The target is a YgjP-like metallopeptidase domain-containing protein from Campylobacterales, possibly a single domain of it, and the binder is a nanobody.

Target sequence: MRVEYGTETIEFKITRSKKAKNTYITVDRDNGVVVKAPEGVLDDEIASMVKSKAKWIVQKLEEVGSEVEHGEIVTGSRLFYLGKSYYVEIIRQNRKDIEVTFIHSKFKIYTPKHYNQIELNEAIDRFYKQKAEEKITKLVKKFSATMKLYPEYVGFRKSKTKWGSCSQRDRITFNPEVMKLSSSLIEYVVIHELAHIAYKNHSKEFWKLIKKYMSDYTEKEKQLRVFEKKV

Starting nanobody: QVQLVESGGGLVQAGGTLKLSCAASGSISSIDLMAWYRQAPGKQRELVASINIFGDPDYADSVKGRFTISKDNAENTLYLRMNSLKPEDTAVYYCKALRWEGNRFPRYWGQGTQVTVSS

The two are predicted to dock like this:
């Protein structure tokens, strides 16, 4: 939906929830303008509220725009993939959706003529998730058999603080951004999470198990800390 | 889905030999782990032996040296050769498989076959 405010056009999405008691507006880098409303609130009522808050919304969009400039992806940007940093080329076309491809050691990102950085980052996130699903599934099958430790479930969820996790019920979740790591570090992350099937804490026994299947694990831990400073 | 059918159970004298079979409804070359479990009356089901996709076996301490697990990918069949049988080996023996299916390792069980070892 959209509303007019002076020379500005404010585009927004509406999300209805039976748990919501009030209508509220969020503005963030990844989602843009989102209105969360109770189920009974009409679209016209929401549009009137957005218009009444238009000054604040425009100001928040400018603030978020400044923040995005520090992480903006354009032709000449670089993205990590499998431990290396690669050139990004943005190619504008007559198309509806953003397509992220990796070919000949660079990223080619095909875009509509008009797009925003939120849409672009979402497309990049989908690329990393797809690649993680492909690579991690193969590694989990391989190392599950080798280590004789079989997870109940494997999922993928982006995280700011973790490369992976393992629940008490052996449900393992990987951060799709593991695809930025080198292949050997990705293997280490997989072995680490599988070892949690046997030992839920970082006990002496846990590290003994890790060492059995990756004898240079201390070097891998060091490499991860160095890489985390780069991203 | 994987269907498993056990056979080869029966009555045998102590010290005797028995060979159990578990026929699978599809190719076992894609099954990540196959195993034999047993359950004696009044006891919990326990692992007897397992074999992974690489053919690496594992055994419970109580059966090491007496039992041999193997699989035949061409026949889609898991085996358990049981030598030097003892009365305490008397149980219903179950076949188990687990196979990667998307993002899970679902577990599949057979119906079981009775093994009775007389003194």
């Amino acid at each position: 939906m959209r509303v007019e405010y002076g020379t500005e056009t404010i585009e927004f999405k509406i999300t209805r929830s039976k748990k919501a008691k009030n209508t509220y507006i969020t503005v963030d880098r990844d989602n843009g303008v989102v209105v969360k409303a109770p189920e009974g609130v009409l679209d016209d009522e929401i549009a009137s509220m957005v218009k009444s808050k238009a000054k604040w919304i425009v100001q928040k969009l400018e603030e978020v725009g400044s923040e995005v400039e520090h992480g903006e992806i354009v032709t000449g940007s670089r993205l990590f993939y499998l431990g290396k940093s690669y050139y990004v080329e943005i190619i504008r076309q007559n198309r509806k959706d953003i397509e992220v491809t990796f070919i000949h050691s660079k990223f080619k990102i095909y875009t509509p003529k008009h797009y925003n950085q939120i849409e672009l980052n979402e497309a990049i996130d989908r690329f990393y998730k797809q690649k993680a699903e492909e690579k991690i599934t193969k590694l989990v099958k391989k190392f599950s058999a080798t280590m004789k430790l079989y997870p109940e479930y494997v999922g993928f969820r982006k995280s700011k603080t973790k490369w992976g996790s393992c629940s008490q019920r052996d449900r393992i979740t990987f951060n799709p951004e593991v695809m930025k790591l080198s292949s050997s570090l990705i293997e280490y992350v997989v072995i680490h999470e599988l070892a949690h099937i046997a030992y839920k804490n970082h006990s002496k026994e846990f590290w003994k198990l890790i060492k059995k299947y990756m004898s240079d694990y201390t070097e891998k831990e060091k490499q991860l800390r160095v890489f985390e400073k780069k991203v | 889905q994987v269907q498993l059918v056990e056979s080869g159970g029966g009555l045998v004298q102590a010290g005797g030999t028995l060979k159990l079979s578990c026929a699978a409804s599809g190719s076992i070359s894609s099954i990540d782990l196959m195993a034999w479990y047993r359950q004696a009356p009044g006891k919990q089901r326990e692992l007897v032996a397992s074999i992974n996709i690489f053919g690496d076996p594992d055994y419970a301490d109580s059966v090491k040296g007496r039992f041999t697990i193997s699989k035949d990918n061409a026949e889609n069949t898991l085996y358990l050769r049981m030598n030097s049988l003892k009365p305490e080996d008397t149980a219903v023996y179950y076949c188990k498989a687990l196979r990667w299916e998307g993002n899970r390792f679902p577990r599949y069980w057979g119906q079981g076959t009775q093994v009775t070892v007389s003194s």

The target site runs from a helix (T137, V140, K141, S144, A145, T146) through a loop (K148, Y150, P151, E152) to strand residues Y153, V154 and R171. Numbering is sequential along each chain and follows no antibody scheme. All structures and binding effects here are computed estimates, untested by experiment.

## Variant 1

Would L98M/N103S/R104L, all in CDR3, hurt how the starting nanobody sticks to the target?

Yes, it is predicted to hurt badly. Originally, binder L98 rests on target Y150, N103 pairs its backbone with target V154, and R104 forms a salt bridge with target E152. Leucine cannot make that bridge, but the variant has no reliable pose, so the cause is uncertain. The starting design remains the current lead.

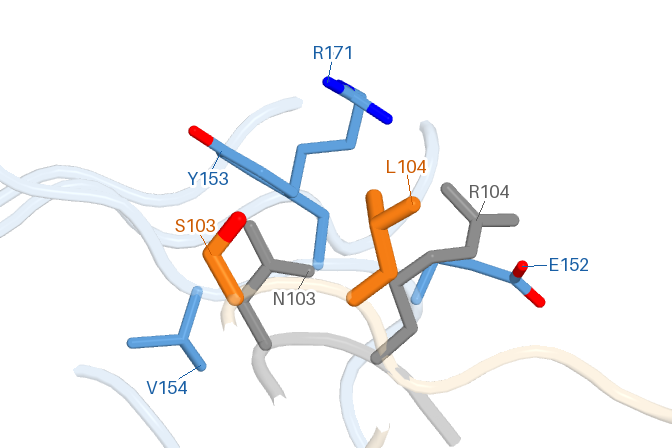
Binder N103S and R104L near target E152, Y153, V154 and R171, with old side chains gray, new ones orange and target residues blue. In every panel, a dashed line is a polar contact in that particular model; the text follows the consensus of the predictions, so the two can differ.

## Variant 2

Would I53W/P57I/N103H be a step backward?

Yes, predicted binding worsens greatly, and the lead stands. In the lead's CDR2, I53 and P57 only graze target A145 and K148, respectively, while CDR3's N103 lies along target Y153 and V154. Bulkier side chains might disturb either loop, though the model cannot place this variant with confidence.

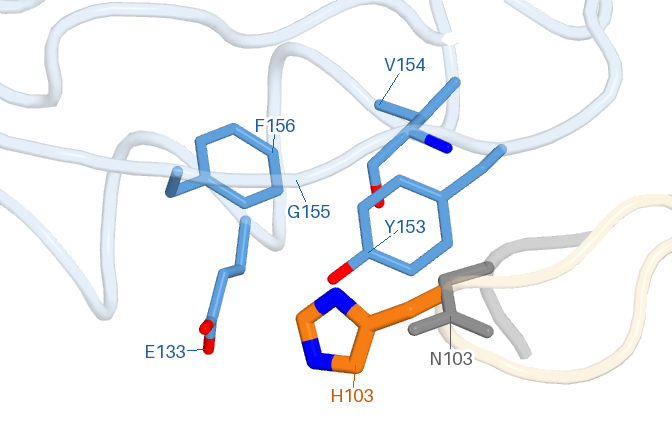
Binder N103H beside target Y153, V154, G155 and F156.

## Variant 3

What happens to binding with D56Y/L98W?

It is expected to get much weaker, so neither substitution stays. Binder D56 starts at the fringe of target K148, and L98 against target Y150. Tryptophan may be too large beside that tyrosine, but no dependable pose emerges to check this.

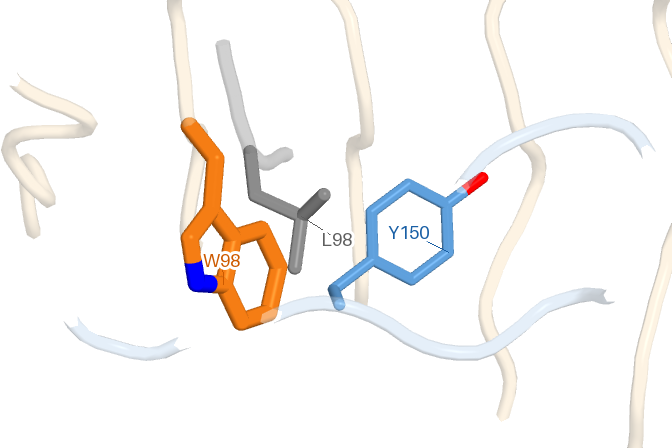
Binder L98W beside target Y150.

## Variant 4

Would D32N/R104K hurt the binder's grip?

Yes, severely in the prediction, and both are dropped. In the lead, CDR1's D32 has a backbone hydrogen bond with target Y150, and R104 meets target E152 and Y153, near the like-charged R171. Lysine keeps the charge but lacks arginine's flat end, which may suit an aromatic neighbor. Without a trustworthy pose, that is conjecture.

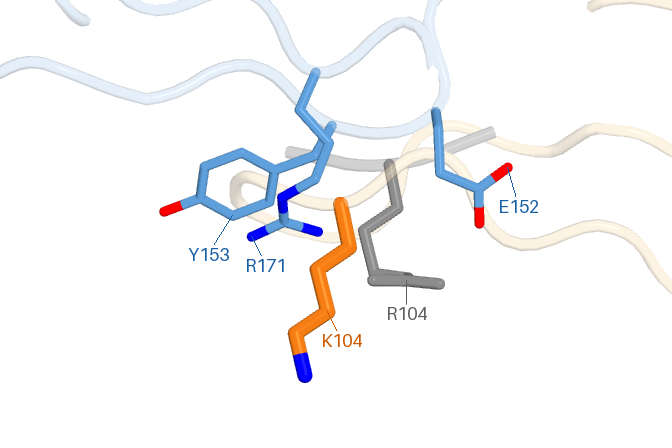
Binder R104K among target E152, Y153 and R171.

## Variant 5

Would W100I in CDR3 be a step backward?

No, it is a predicted step forward and becomes the current lead. Tryptophan covers target T137, V140, K141 and V154, whereas isoleucine touches K141 and Y150. Binder F105 trades target Y150 for V140 and E152, and binder N103 gains a hydrogen bond to target Y153. A side chain smaller than tryptophan plausibly lets CDR3 settle better between helix and strand.

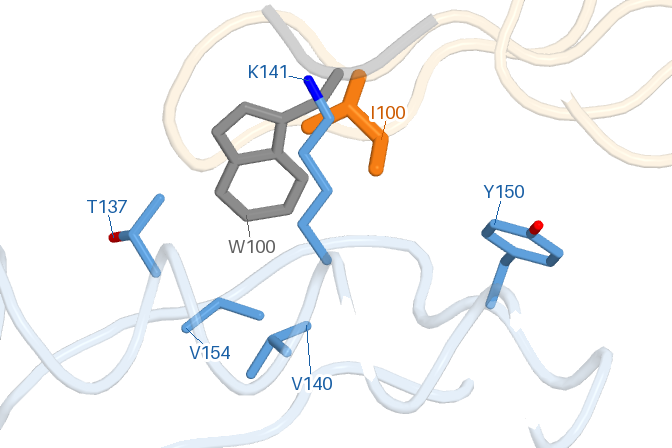
Binder W100I with target T137, V140, K141, Y150 and V154.

## Variant 6

What happens to binding if we go with S50E/L98Q?

Modeled binding falls sharply, and the lead is unchanged. Binder S50 in CDR2 has no lasting target contact, while L98 leans on target Y150. Polar glutamine may be a poor partner for that ring, or the added charge may be costly. The new pose is too uncertain to tell.

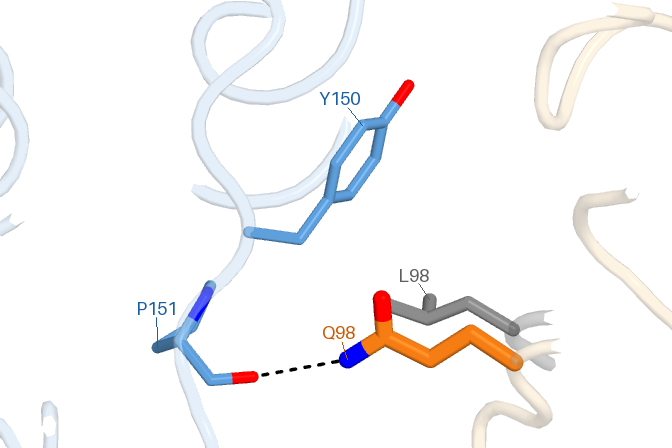
Binder L98Q near target Y150 and P151.

## Variant 7

Would D32N/S50L/F54V hurt how the nanobody sticks?

Yes, it is predicted to hurt, and the variant is set aside. Binder N32 keeps the backbone hydrogen bond to target Y150, while L50 reaches target K148 and binder D56 gains a salt bridge to it. However, V54 loses phenylalanine's contact with target A145. Valine may be too short to reach the helix, a loss that could outweigh the gains.

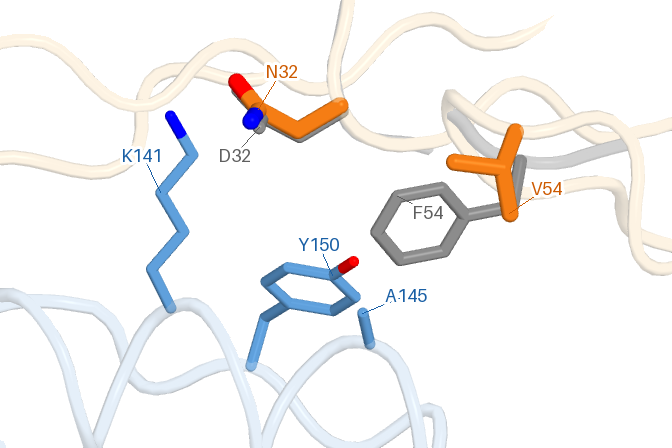
Binder D32N and F54V with target K141, A145 and Y150.

## Variant 8

Would L33D/L98I/F105Y set this binder back?

No, predicted binding advances, and all three join W100I in the current lead. Binder D33 in CDR1 and I98 both lie against target Y150, as the leucines do. In CDR3, Y105 keeps the backbone pairing with target E152 and picks up Y150, giving up V140 and Y153. Binder D56 gains a backbone hydrogen bond to target K148, although I100 leaves target Y150 and N103 loses its hydrogen bond to target Y153. The fit around the target loop may be better, but no single substitution can take the credit.

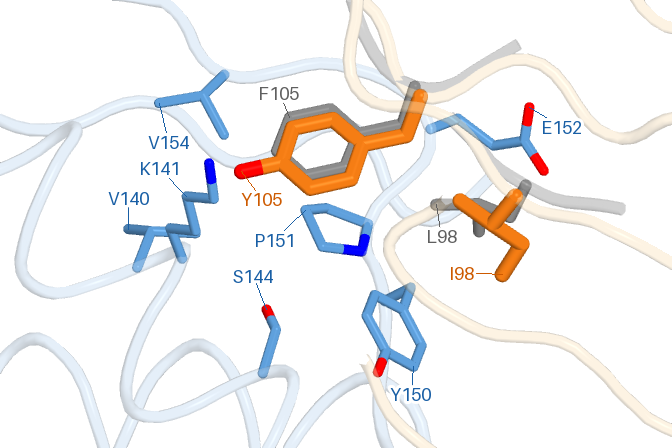
Binder F105Y and L98I near target V140, Y150, P151, E152 and V154.

## Variant 9

What does N103M/Y105E do to binding?

It weakens greatly in the model, leaving no credible pose, so the lead holds. Binder N103 and Y105 pair their backbones with target V154 and E152, respectively. Glutamate removes a ring that rests on target Y150 and P151, and it may also repel E152.

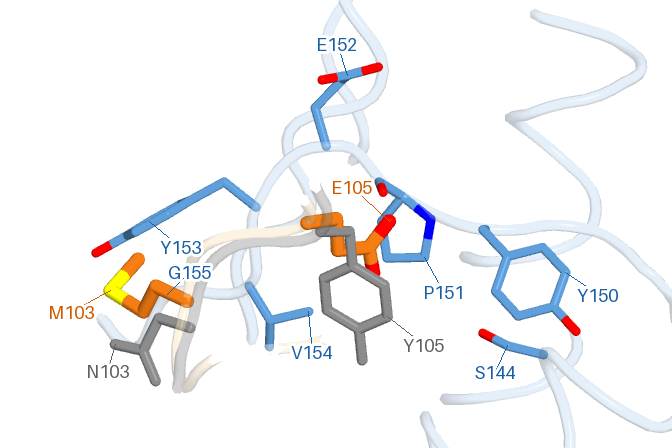
Binder Y105E and N103M, laid onto the earlier design's pose, near target Y150, P151, E152, Y153 and V154.

## Variant 10

Would D32W/D56W/P57Y hurt binding?

Yes, it is expected to, and none is kept. Binder W32 reaches target K141 and A145, and W56 reaches target T146, but their predecessors' backbone hydrogen bonds to target Y150 and K148 disappear. Binder Y57, like proline, only brushes K148. Extra bulk on the helix apparently does not repay the lost bonds to the loop.

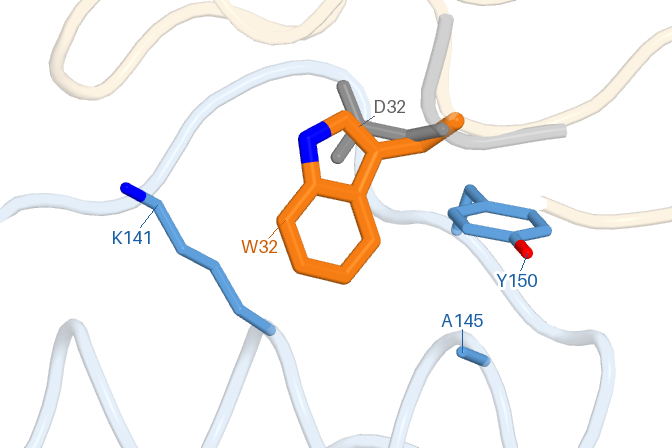
Binder D32W with target K141, A145 and Y150.

## Variant 11

Would F54L/I100F be a step backward?

No, it is a computed step forward and becomes the current lead. Binder L54 preserves the contact with target A145 that valine loses. F100 keeps target K141 and adds T137. Elsewhere, binder D32 settles against target Y150, and Y105 shifts its packing from target E152 and V154 to V140. Phenylalanine may offer reach along the helix without tryptophan's bulk, though either substitution could drive the gain.

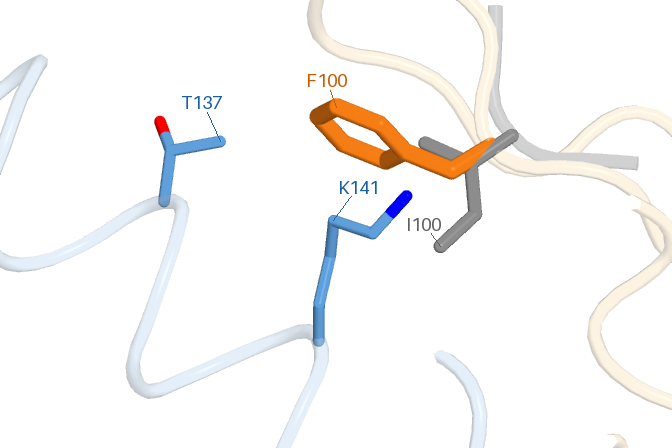
Binder I100F beside target T137 and K141.

## Variant 12

What happens to binding with N52Q/I98M?

It is predicted to get far weaker, and the lead stays. Binder N52 in CDR2 hydrogen-bonds to the backbone of target A145 and touches K148, while I98 meets target Y150. Longer, more flexible side chains might spoil these close fits, but the variant's placement is unresolved.

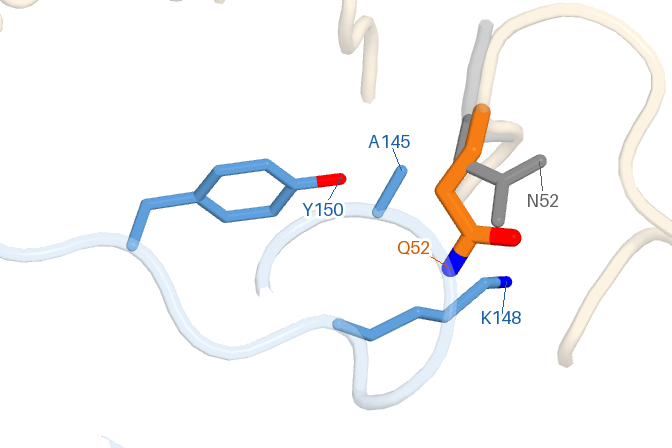
Binder N52Q, laid onto the earlier design's pose, near target A145, K148 and Y150.

## Variant 13

Would D33L/N52T/Y105F hurt the nanobody's hold?

Yes, the predicted harm is large, and the variant is discarded. Binder L33 still touches target Y150 but lacks the hydrogen bond that D33 makes to it in the current lead. T52 loses the bond to the backbone of target A145, and binder D56 swaps its backbone bond with target K148 for a salt bridge. F105 keeps tyrosine's contacts, so the missing hydrogen bonds are the likelier explanation.

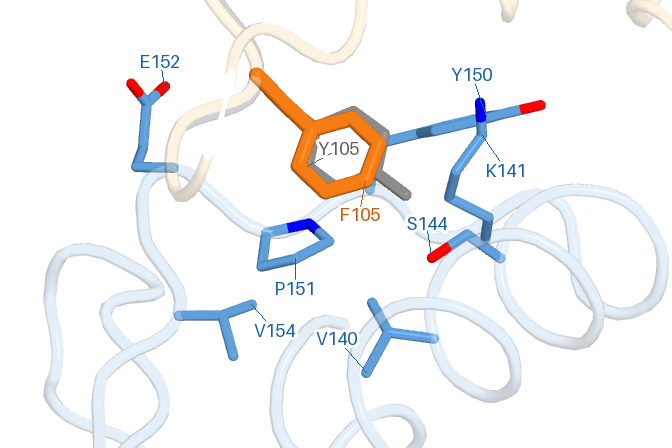
Binder Y105F among target V140, Y150, P151 and E152.

## Variant 14

Would I98N/F100L/Y105R be a step backward?

Yes, modeled binding worsens greatly, and the lead is retained. The lead's I98, F100 and Y105 together cover target T137, V140, K141, Y150 and P151. Removing both rings and adding polarity probably erodes this packing surface, although no convincing pose confirms it.

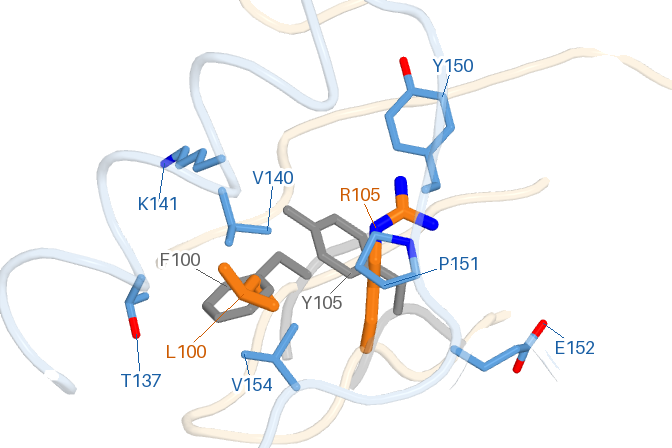
Binder Y105R and F100L near target T137, V140, K141, Y150 and P151.

## What the predictions favor

The best design is variant 11, carrying L33D/F54L/L98I/W100F/F105Y relative to the start. It is predicted to bind far better than the starting nanobody, with moderate confidence in its interface.

Final sequence: QVQLVESGGGLVQAGGTLKLSCAASGSISSIDDMAWYRQAPGKQRELVASINILGDPDYADSVKGRFTISKDNAENTLYLRMNSLKPEDTAVYYCKAIRFEGNRYPRYWGQGTQVTVSS

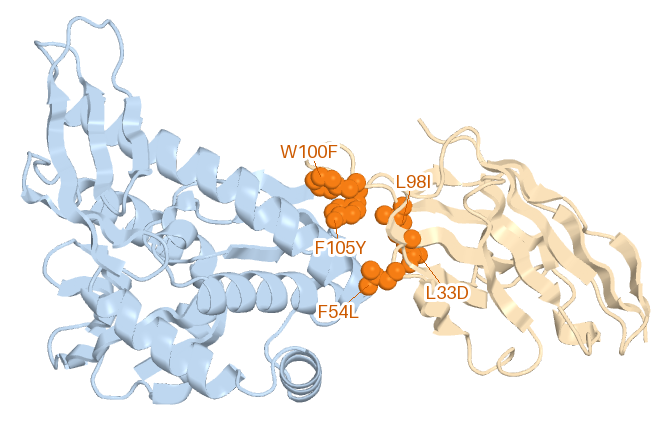
The final complex, with the target pale blue, the binder pale orange and side chains that differ from the start as orange spheres.

The predictions favor surrounding target Y150 with binder D32, D33, a branched hydrophobic residue at 98, an aromatic one at 105, and R107. Along the target helix, they favor phenylalanine or isoleucine over tryptophan at binder position 100, a hydrophobic residue at 54 long enough to reach target A145, and asparagine at 52 to bond with that alanine's backbone. They also retain binder D56 and D58 at target K148, R104 at target Y153, and the backbone pairing of N103 and Y105 with target V154 and E152.

The predictions disfavor variants that put polar, flexible or very bulky residues at binder position 98, charge at 105, or tryptophans at 32 and 56, as well as those replacing N52, N103 or R104. These cautions all come from combined substitutions, so each remains an inference.